A protein surface where strands and loops meet a helix poses a mixed chemical problem: a binder must cover nonpolar atoms while satisfying the charged and polar groups among them. Here that surface belonged to an MpsC domain-containing protein (Na+-translocating membrane potential-generating system) from Alphaproteobacteria, and the binder was a nanobody.

Target sequence: METVRTIDGEIEDIRDRISSTGDSVCELHLITSGGKEKCFAYADKATIVQNLLKKMQELATRNGVAHIKELHVRVEVTGIVKNQSSSKDLIVTAVKIQQ

Starting nanobody: QVQLVESGGGLVQAGGSLRLSCAASGFTVSDNLMGWYRQAPGKQRELVAAILISGSLYYADFVKGRFTISRGNAKNTVYLQMNSLSVEDTAVYYCATPDYSRGSSSSWGYWGQGTQVTVSS

Co-folded model of the target and the binder:
């Protein structure tokens, strides 16, 4: 059974990677009112998160800050949490930037 | 229409270098994950290198620091600089980008025609 969650938080970090089999993965690390959350984005959702990272890197440069967490960008993330998973990590289905 | 066209392959002696180019049309290379794959006769295609939208780089372990992937955004082109080539690098090299239009997860759906690299001893 899979559960849908929506969480709201401030972006702490975005880490993009590709597996040896060519699968694109992005980790979206958030600071929420309930603590730190780690979200995983795959395939076309990884592309969405990668584009967010690129935009935040450009903004960090223009603002003279060293790390994107210093931008204090808030997002709303919707995703799936698989039951039986010990990690409770959220599998991203949508991301919305908050004002 | 997405199109990828590789060039720069050829015959080179072991220890030599080649620079492959992948000219893209129908999309912007800096907005997409781009990769180089290779396939030797009788073997499966294997990922060689990739450049992510963020600019992060991936190299397969067999590359061992010998290859460099880059992109020229003004020319909408992706490059693979290959140095210190050995006979084991002989393969057809393909440029590729994912195609998510059919709901396929993480599938590399757009491919160039390939360019042959042959390394002689």
């Amino acid at each position: 059974m899979e559960t849908v969650r929506t969480i709201d938080g401030e972006i702490e970090d975005i880490r993009d990677r590709i597996s040896s089999t060519g699968d694109s993965v992005c980790e979206l690390h958030l600071i929420t009112s309930g603590g730190k959350e780690k979200c995983f984005a795959y395939a076309d959702k990884a592309t969405i998160v990668q584009n967010l990272l690129k935009k935040m890197q450009e903004l960090a440069t223009r603002n003279g800050v060293a790390h994107i967490k210093e931008l204090h960008v808030r997002v709303e993330v919707t995703g799936i949490v698989k039951n039986q998973s010990s990690s409770k990590d959220l599998i991203v289905t949508a991301v919305k930037i908050q004002q | 229409q997405v199109q990828l066209v590789e060039s720069g392959g050829g015959l080179v002696q072991a220890g030599g270098s080649l620079r492959l180019s992948c000219a893209a049309s129908g999309f912007t290379v800096s907005d997409n994950l781009m990769g180089w794959y290779r396939q030797a006769p009788g073997k499966q295609r294997e990922l060689v290198a990739a450049i992510l939208i963020s600019g992060s780089l991936y190299y397969a372990d067999f590359v061992k620091g010998r290859f460099t992937i880059s992109r020229g955004n003004a020319k909408n082109t992706v490059y693979l600089q290959m140095n210190s080539l050995s006979v084991e690098d002989t393969a057809v090299y393909y440029c590729a980008t994912p195609d998510y239009s059919r709901g396929s997860s993480s599938s590399w759906g757009y491919w160039g025609q390939g360019t042959q690299v042959t390394v002689s001893s």

All structures and outcomes were computed, and no affinity was measured. Each variant of the nanobody was compared with its parent, the best design up to that point. Numbering ran sequentially along each chain, without an antibody scheme.

## Variant 1

The change p.Tyr58Asn replaced an aromatic ring in CDR2 with a small amide. The starting design had no reliable pose, so the ring's contacts were unknown. Predicted affinity after the change stood below the parent's. The variant also lacked a reliable pose, leaving the loss unexplained.

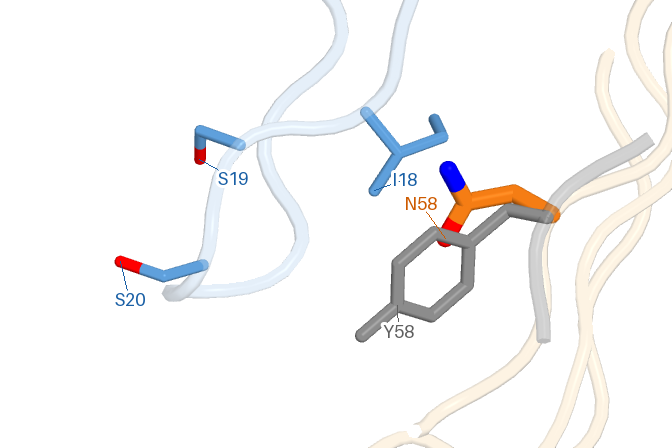
The change p.Tyr58Asn is shown with the old side chain in gray, the new in orange, and target Ile18, Ser19 and Ser20 in blue. In every panel, a dashed line is a polar contact in that particular model; the description keeps to bonds found in a majority of the models.

## Variant 2

In CDR2, p.Ala50Glu put an acid in place of a methyl group whose contacts were likewise unknown. In this variant, modelled recognition of the target was poorer. No dependable structure emerged to show why.

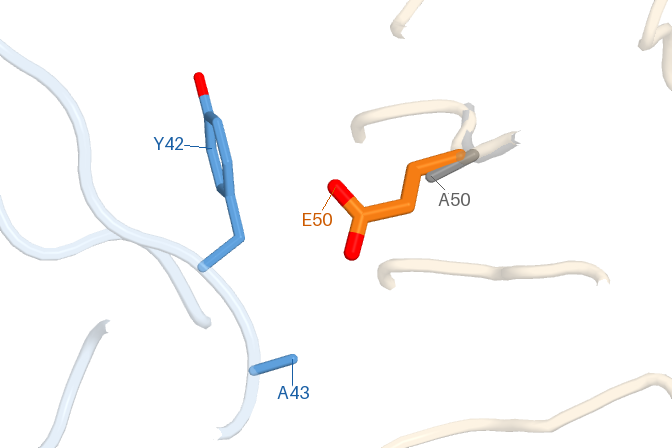
The change p.Ala50Glu is shown near target Tyr42 and Ala43, with the old binder laid onto the new pose.

## Variant 3

The change p.Asn32Lys added a positive charge in CDR1, where the asparagine had no assignable contacts. Its predicted effect on this binder was to raise affinity, and the variant became the parent. A credible pose now appeared, but Lys32 made no persistent target contact, so the benefit may have been indirect.

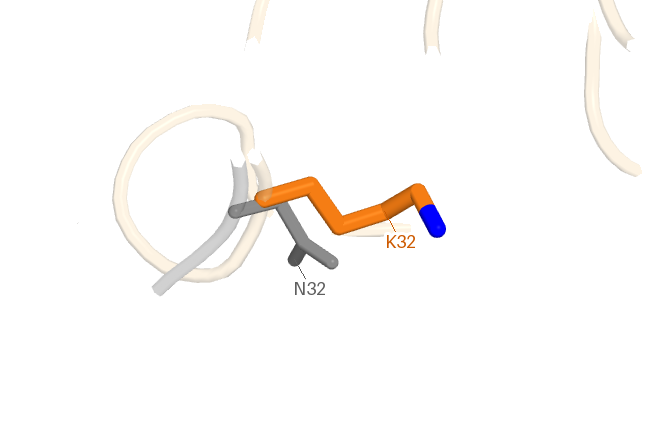
The change p.Asn32Lys is shown with no target residue close enough to draw.

## Variant 4

The change p.Ala50Ile enlarged a residue that only grazed target Ile18. Per the model, it probably lowered affinity sharply. The pose became uncertain, perhaps because there was little room for a branched side chain.

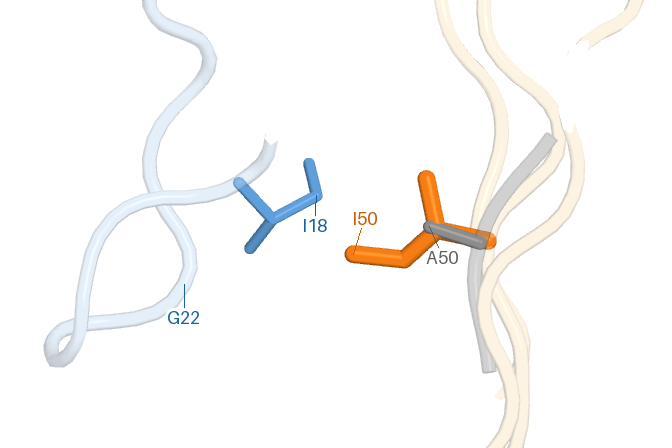
The change p.Ala50Ile is shown beside target Ile18 and Gly22.

## Variant 5

Binder Tyr58 rested against target Ile18, and p.Tyr58Ile exchanged its ring for a branched hydrocarbon. Predicted affinity afterward stood far below the parent's. No new contacts could be trusted, but hydrophobicity alone seemed insufficient here.

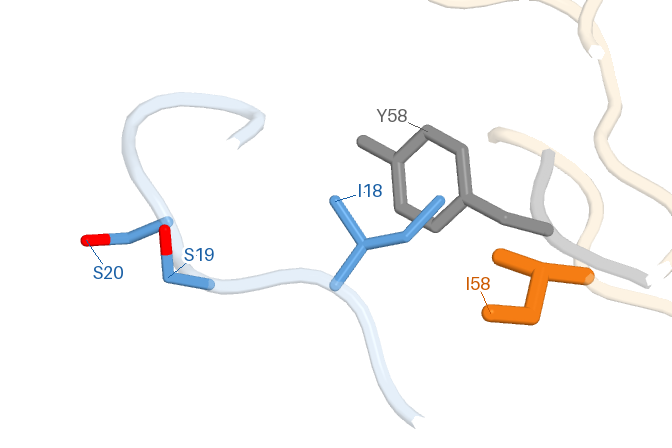
The change p.Tyr58Ile is shown beside target Ile18, Ser19 and Ser20.

## Variant 6

The change p.Ile53Gln introduced an amide where the CDR2 isoleucine lay against Thr47, Gln50 and Lys54 of the target helix. In this variant, computed recognition was poorer, and the pose was unresolved. Even polar residues offer carbon surfaces, which isoleucine probably covered better.

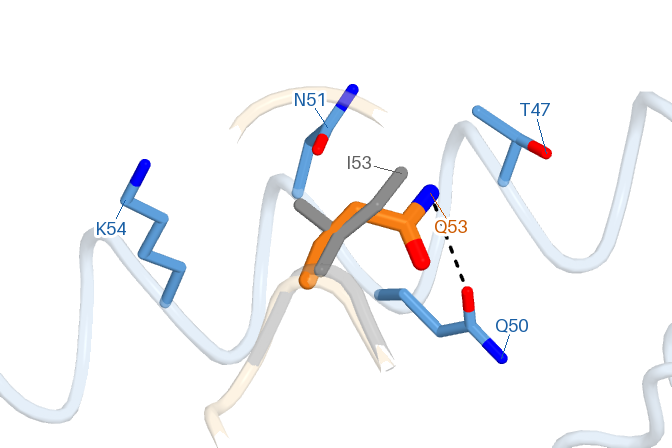
The change p.Ile53Gln is shown with target Thr47, Gln50, Asn51 and Lys54.

## Variant 7

The change p.Tyr58Leu put another aliphatic shape in place of the ring touching target Ile18. Its predicted effect was to lower affinity greatly, leaving no settled pose. With asparagine, isoleucine and leucine all disfavored, tyrosine's broad, flat ring seemed important.

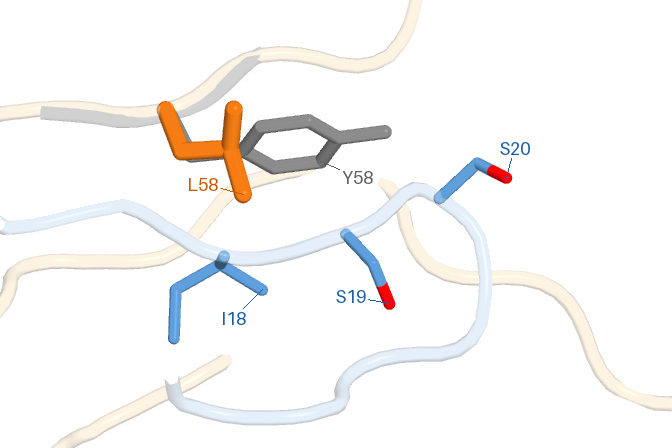
The p.Tyr58Leu variant is laid onto the parent's pose near target Ile18, Ser19 and Ser20.

## Variant 8

The pair p.Ala50Gly + p.Leu52Tyr removed the methyl near target Ile18 and enlarged a leucine lying across target Asp16, Arg17 and Ile18. Per the model, it probably reduced affinity severely. The binder could not be placed reliably. Crowding by tyrosine or flexibility from glycine could have been responsible, but the two were not separated.

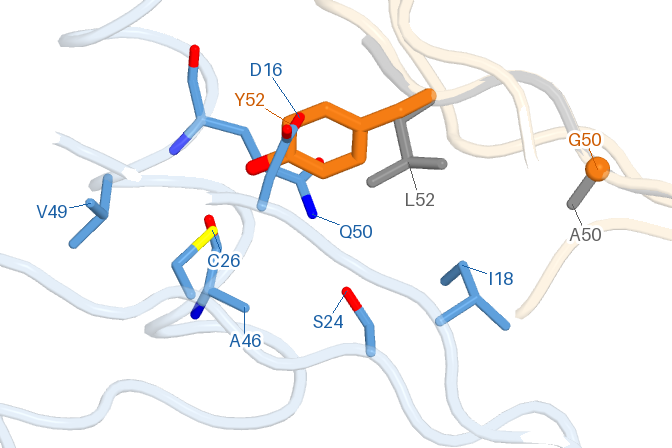
The p.Ala50Gly + p.Leu52Tyr variant is laid onto the parent's pose near target residues including Asp16, Ile18 and Gln50.

## Variant 9

Binder Ser54 hydrogen-bonded to target Asp16 and touched target Leu53; p.Ser54Gly removed its side chain. Affinity after this change was predicted to stand far below the parent's. The pose was indeterminate, and glycine may have both sacrificed contact and loosened CDR2.

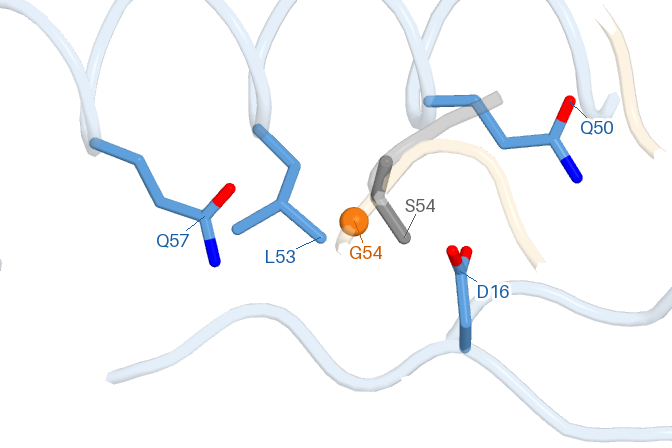
The change p.Ser54Gly is shown with target Asp16, Gln50, Leu53 and Gln57.

## Variant 10

The change p.Ile53Tyr placed a large ring where isoleucine met target Thr47, Gln50 and Lys54. In this variant, modelled recognition was much poorer, with no dependable pose. Taken with the glutamine result, this suggested that the helix suited a compact, nonpolar partner.

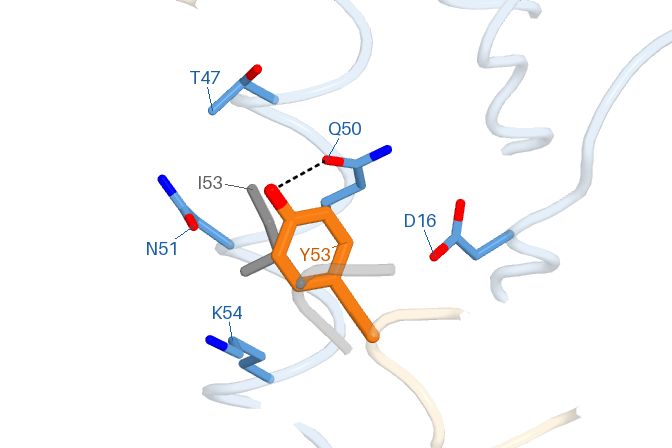
The change p.Ile53Tyr is shown with target residues including Thr47, Gln50 and Lys54.

## Variant 11

The pair p.Ser54Ala + p.Ser56Arg replaced two CDR2 serines, both hydrogen-bonded to target Asp16. Its predicted effect was to raise affinity greatly, and both changes were carried forward.

Binder Ala54 now nestled against target Leu53 and Lys54. Binder Arg56 lay along target Asp16, forming a salt bridge with its side chain and a hydrogen bond to its backbone. The pair plausibly divided the work, with a methyl group covering the helix and a long cation satisfying the strand's acid, although this comparison could not apportion the credit.

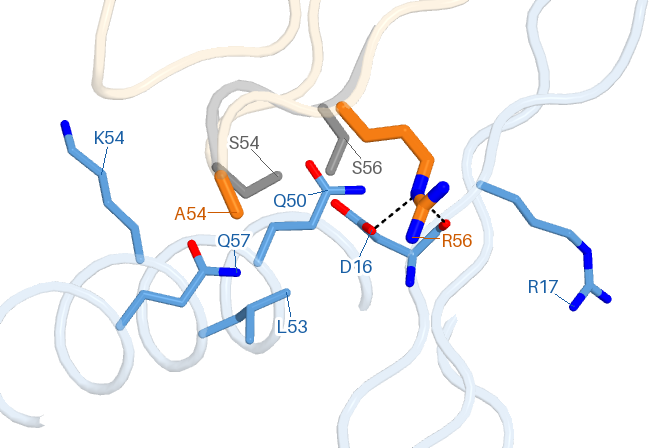
The pair p.Ser54Ala + p.Ser56Arg is shown with target residues including Asp16, Leu53 and Lys54.

## Variant 12

The change p.Ala54Ser restored serine where alanine touched target Leu53 and Lys54, while retaining binder Arg56. Per the model, it probably lowered affinity steeply, and the pose lost definition. Alanine therefore mattered alongside arginine, perhaps because a hydroxyl was costly to bury once arginine had engaged target Asp16.

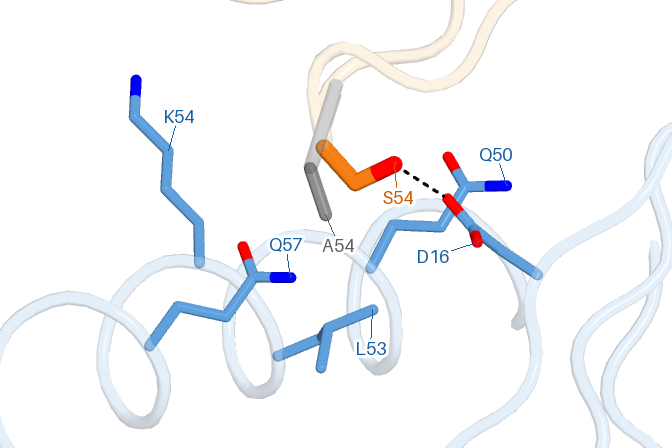
The change p.Ala54Ser is shown with target residues including Asp16, Leu53 and Lys54.

## Variant 13

In CDR3, p.Gly103Asn + p.Trp108Tyr altered a glycine with no lasting target contact and a tryptophan that covered target Ile18 and Gly22 and hydrogen-bonded to the latter's backbone. Predicted affinity afterward stood far below the parent's.

Binder Asn103 found no steady partner, while Tyr108 kept both interactions with target Gly22 but missed Ile18. Elsewhere, binder Tyr37 gained a hydrogen bond to the backbone of target Thr21, and binder Asp31 lost its salt bridge to target Lys54. Reduced nonpolar coverage was a plausible cause, though neither change was tested alone.

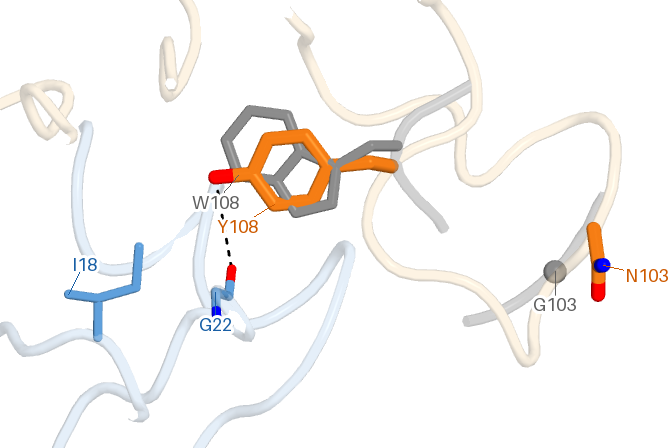
The pair p.Gly103Asn + p.Trp108Tyr is shown with target Ile18 and Gly22.

## Variant 14

The change p.Ser104Trp enlarged a CDR3 residue that just brushed target Ala43 and Asp44. In this variant, computed recognition was far poorer. No convincing pose remained, possibly because the indole could not fit beside the start of the helix.

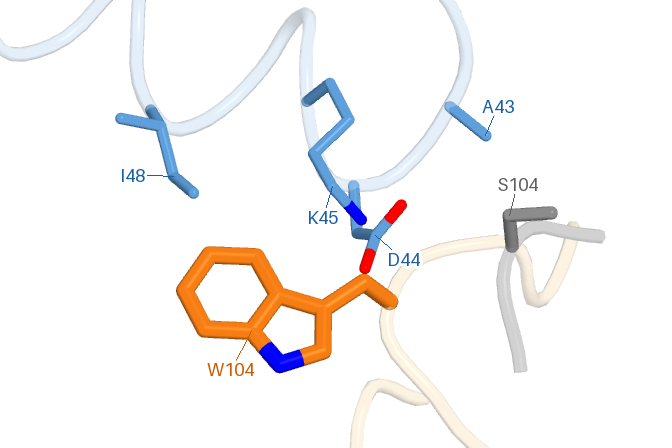
The p.Ser104Trp variant is laid onto the parent's pose near target Ala43, Asp44, Lys45 and Ile48.

## Variant 15

The pair p.Leu33Phe + p.Ser106Asn altered a CDR1 leucine touching target Ile18 and a CDR3 serine hydrogen-bonded to target Asp23. Its predicted effect was a large fall in affinity. Without a reliable pose, disturbed packing could not be distinguished from a lost hydrogen bond.

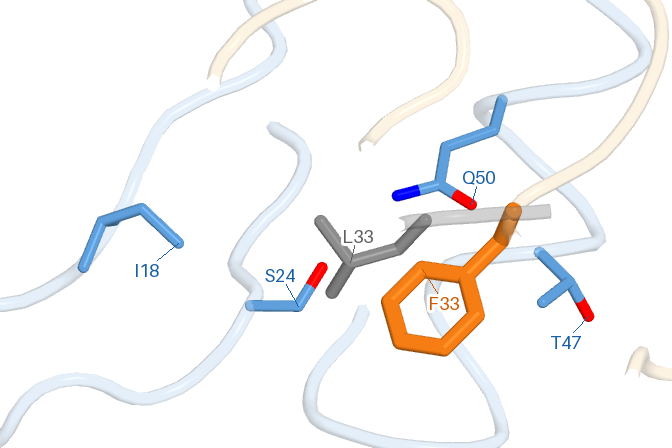
The change p.Leu33Phe is shown with target Ile18, Ser24, Thr47 and Gln50.

## Variant 16

The pair p.Ala54Ser + p.Arg102Gly replaced the alanine against target Leu53 and Lys54, along with a CDR3 arginine lacking any stable target contact. Per the model, it probably cut affinity sharply, and the pose was uncertain. The serine change had been damaging alone and may have sufficed here.

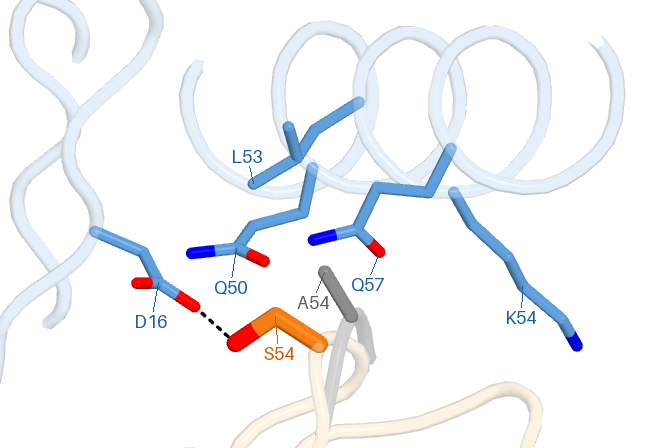
The change p.Ala54Ser is shown with target residues including Gln50, Leu53 and Lys54.

## Variant 17

In CDR1, p.Asp31Tyr + p.Leu33Val removed the acid paired with target Lys54 and shortened the leucine against target Ile18. Predicted affinity afterward stood far below the parent's. New contacts could not be assigned; valine may have reached too little of the strand, or tyrosine may have crowded the helix.

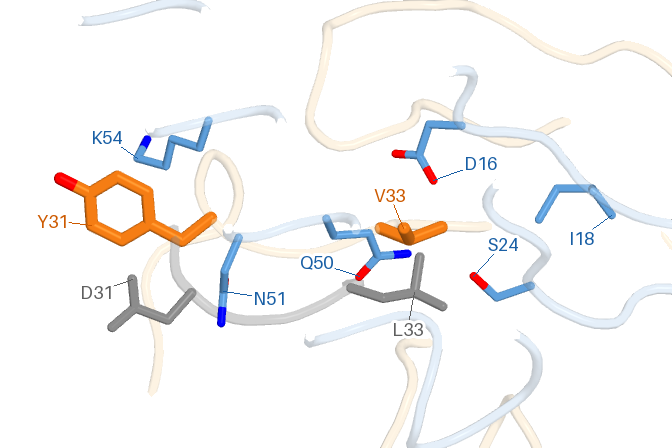
The pair p.Asp31Tyr + p.Leu33Val is shown with target residues including Ile18, Asn51 and Lys54.

## Variant 18

The pair p.Ala54Gln + p.Arg56Ile replaced the methyl against target Leu53 and Lys54 and the cation engaging target Asp16. In this variant, modelled recognition was much poorer, with no trustworthy pose. Glutamine may have been too large and polar, and isoleucine could not form a salt bridge, so either could have contributed.

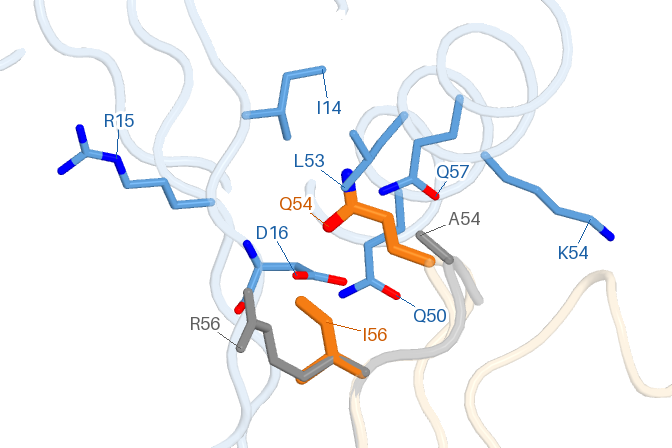
The p.Ala54Gln + p.Arg56Ile variant is laid onto the parent's pose near target residues including Asp16, Leu53 and Lys54.

## Variant 19

The change p.Asp31Asn turned the acid that formed a salt bridge with target Lys54 into a neutral amide of similar size. Its predicted effect was to raise affinity, and it was kept. Binder Asn31 only skimmed target Asn51 and Lys54, so the contacts did not explain the gain. The salt bridge may have repaid less than it cost to strip water from the acid.

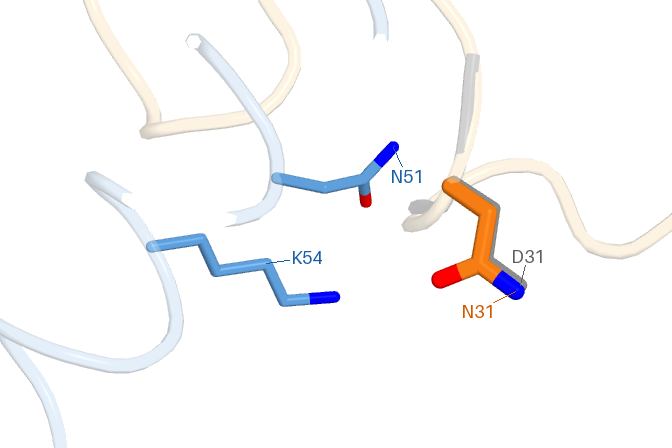
The change p.Asp31Asn is shown beside target Asn51 and Lys54.

## The resulting design

The best design was variant 19, carrying p.Asp31Asn + p.Asn32Lys + p.Ser54Ala + p.Ser56Arg. It was predicted to bind far better than the starting nanobody, although its interface was modelled with only moderate confidence.

Final sequence: QVQLVESGGGLVQAGGSLRLSCAASGFTVSNKLMGWYRQAPGKQRELVAAILIAGRLYYADFVKGRFTISRGNAKNTVYLQMNSLSVEDTAVYYCATPDYSRGSSSSWGYWGQGTQVTVSS

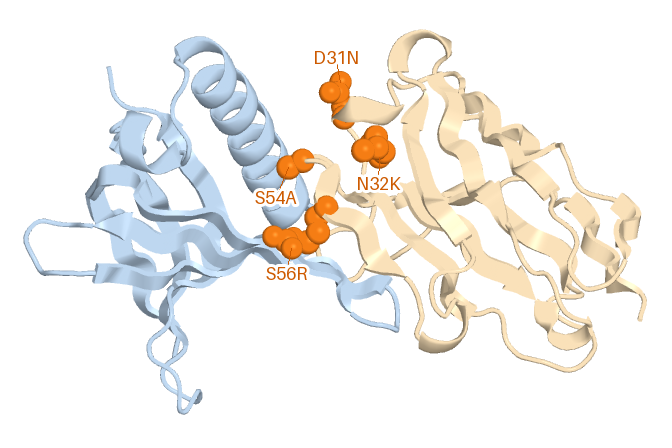
The final complex is shown with the target in pale blue, the binder in pale orange, and side chains that differ from the start as orange spheres.

The predictions favored a binder that surrounded target Ile18 with aliphatic and aromatic side chains, here Leu33, Leu52, Tyr58 and Trp108. Of these, only Tyr58 was changed alone. Against the target helix, they favored compact, nonpolar Ile53 and the small methyl of Ala54, accompanied by a long cation, Arg56, reaching target Asp16. Binder Tyr100 also covered target Ala43 and Asp44, while hydrogen bonds involving backbone atoms linked binder Ser30, Ile53 and Trp108 to target Lys54, Gln50 and Gly22, respectively. In CDR1, neutral Asn31 and positive Lys32 were preferred despite making little direct contact.

On the binder, the predictions disfavored larger residues at positions 50 and 104, glutamine or tyrosine at 53, glycine or a return to serine at 54, and loss of the aromatic ring at 58.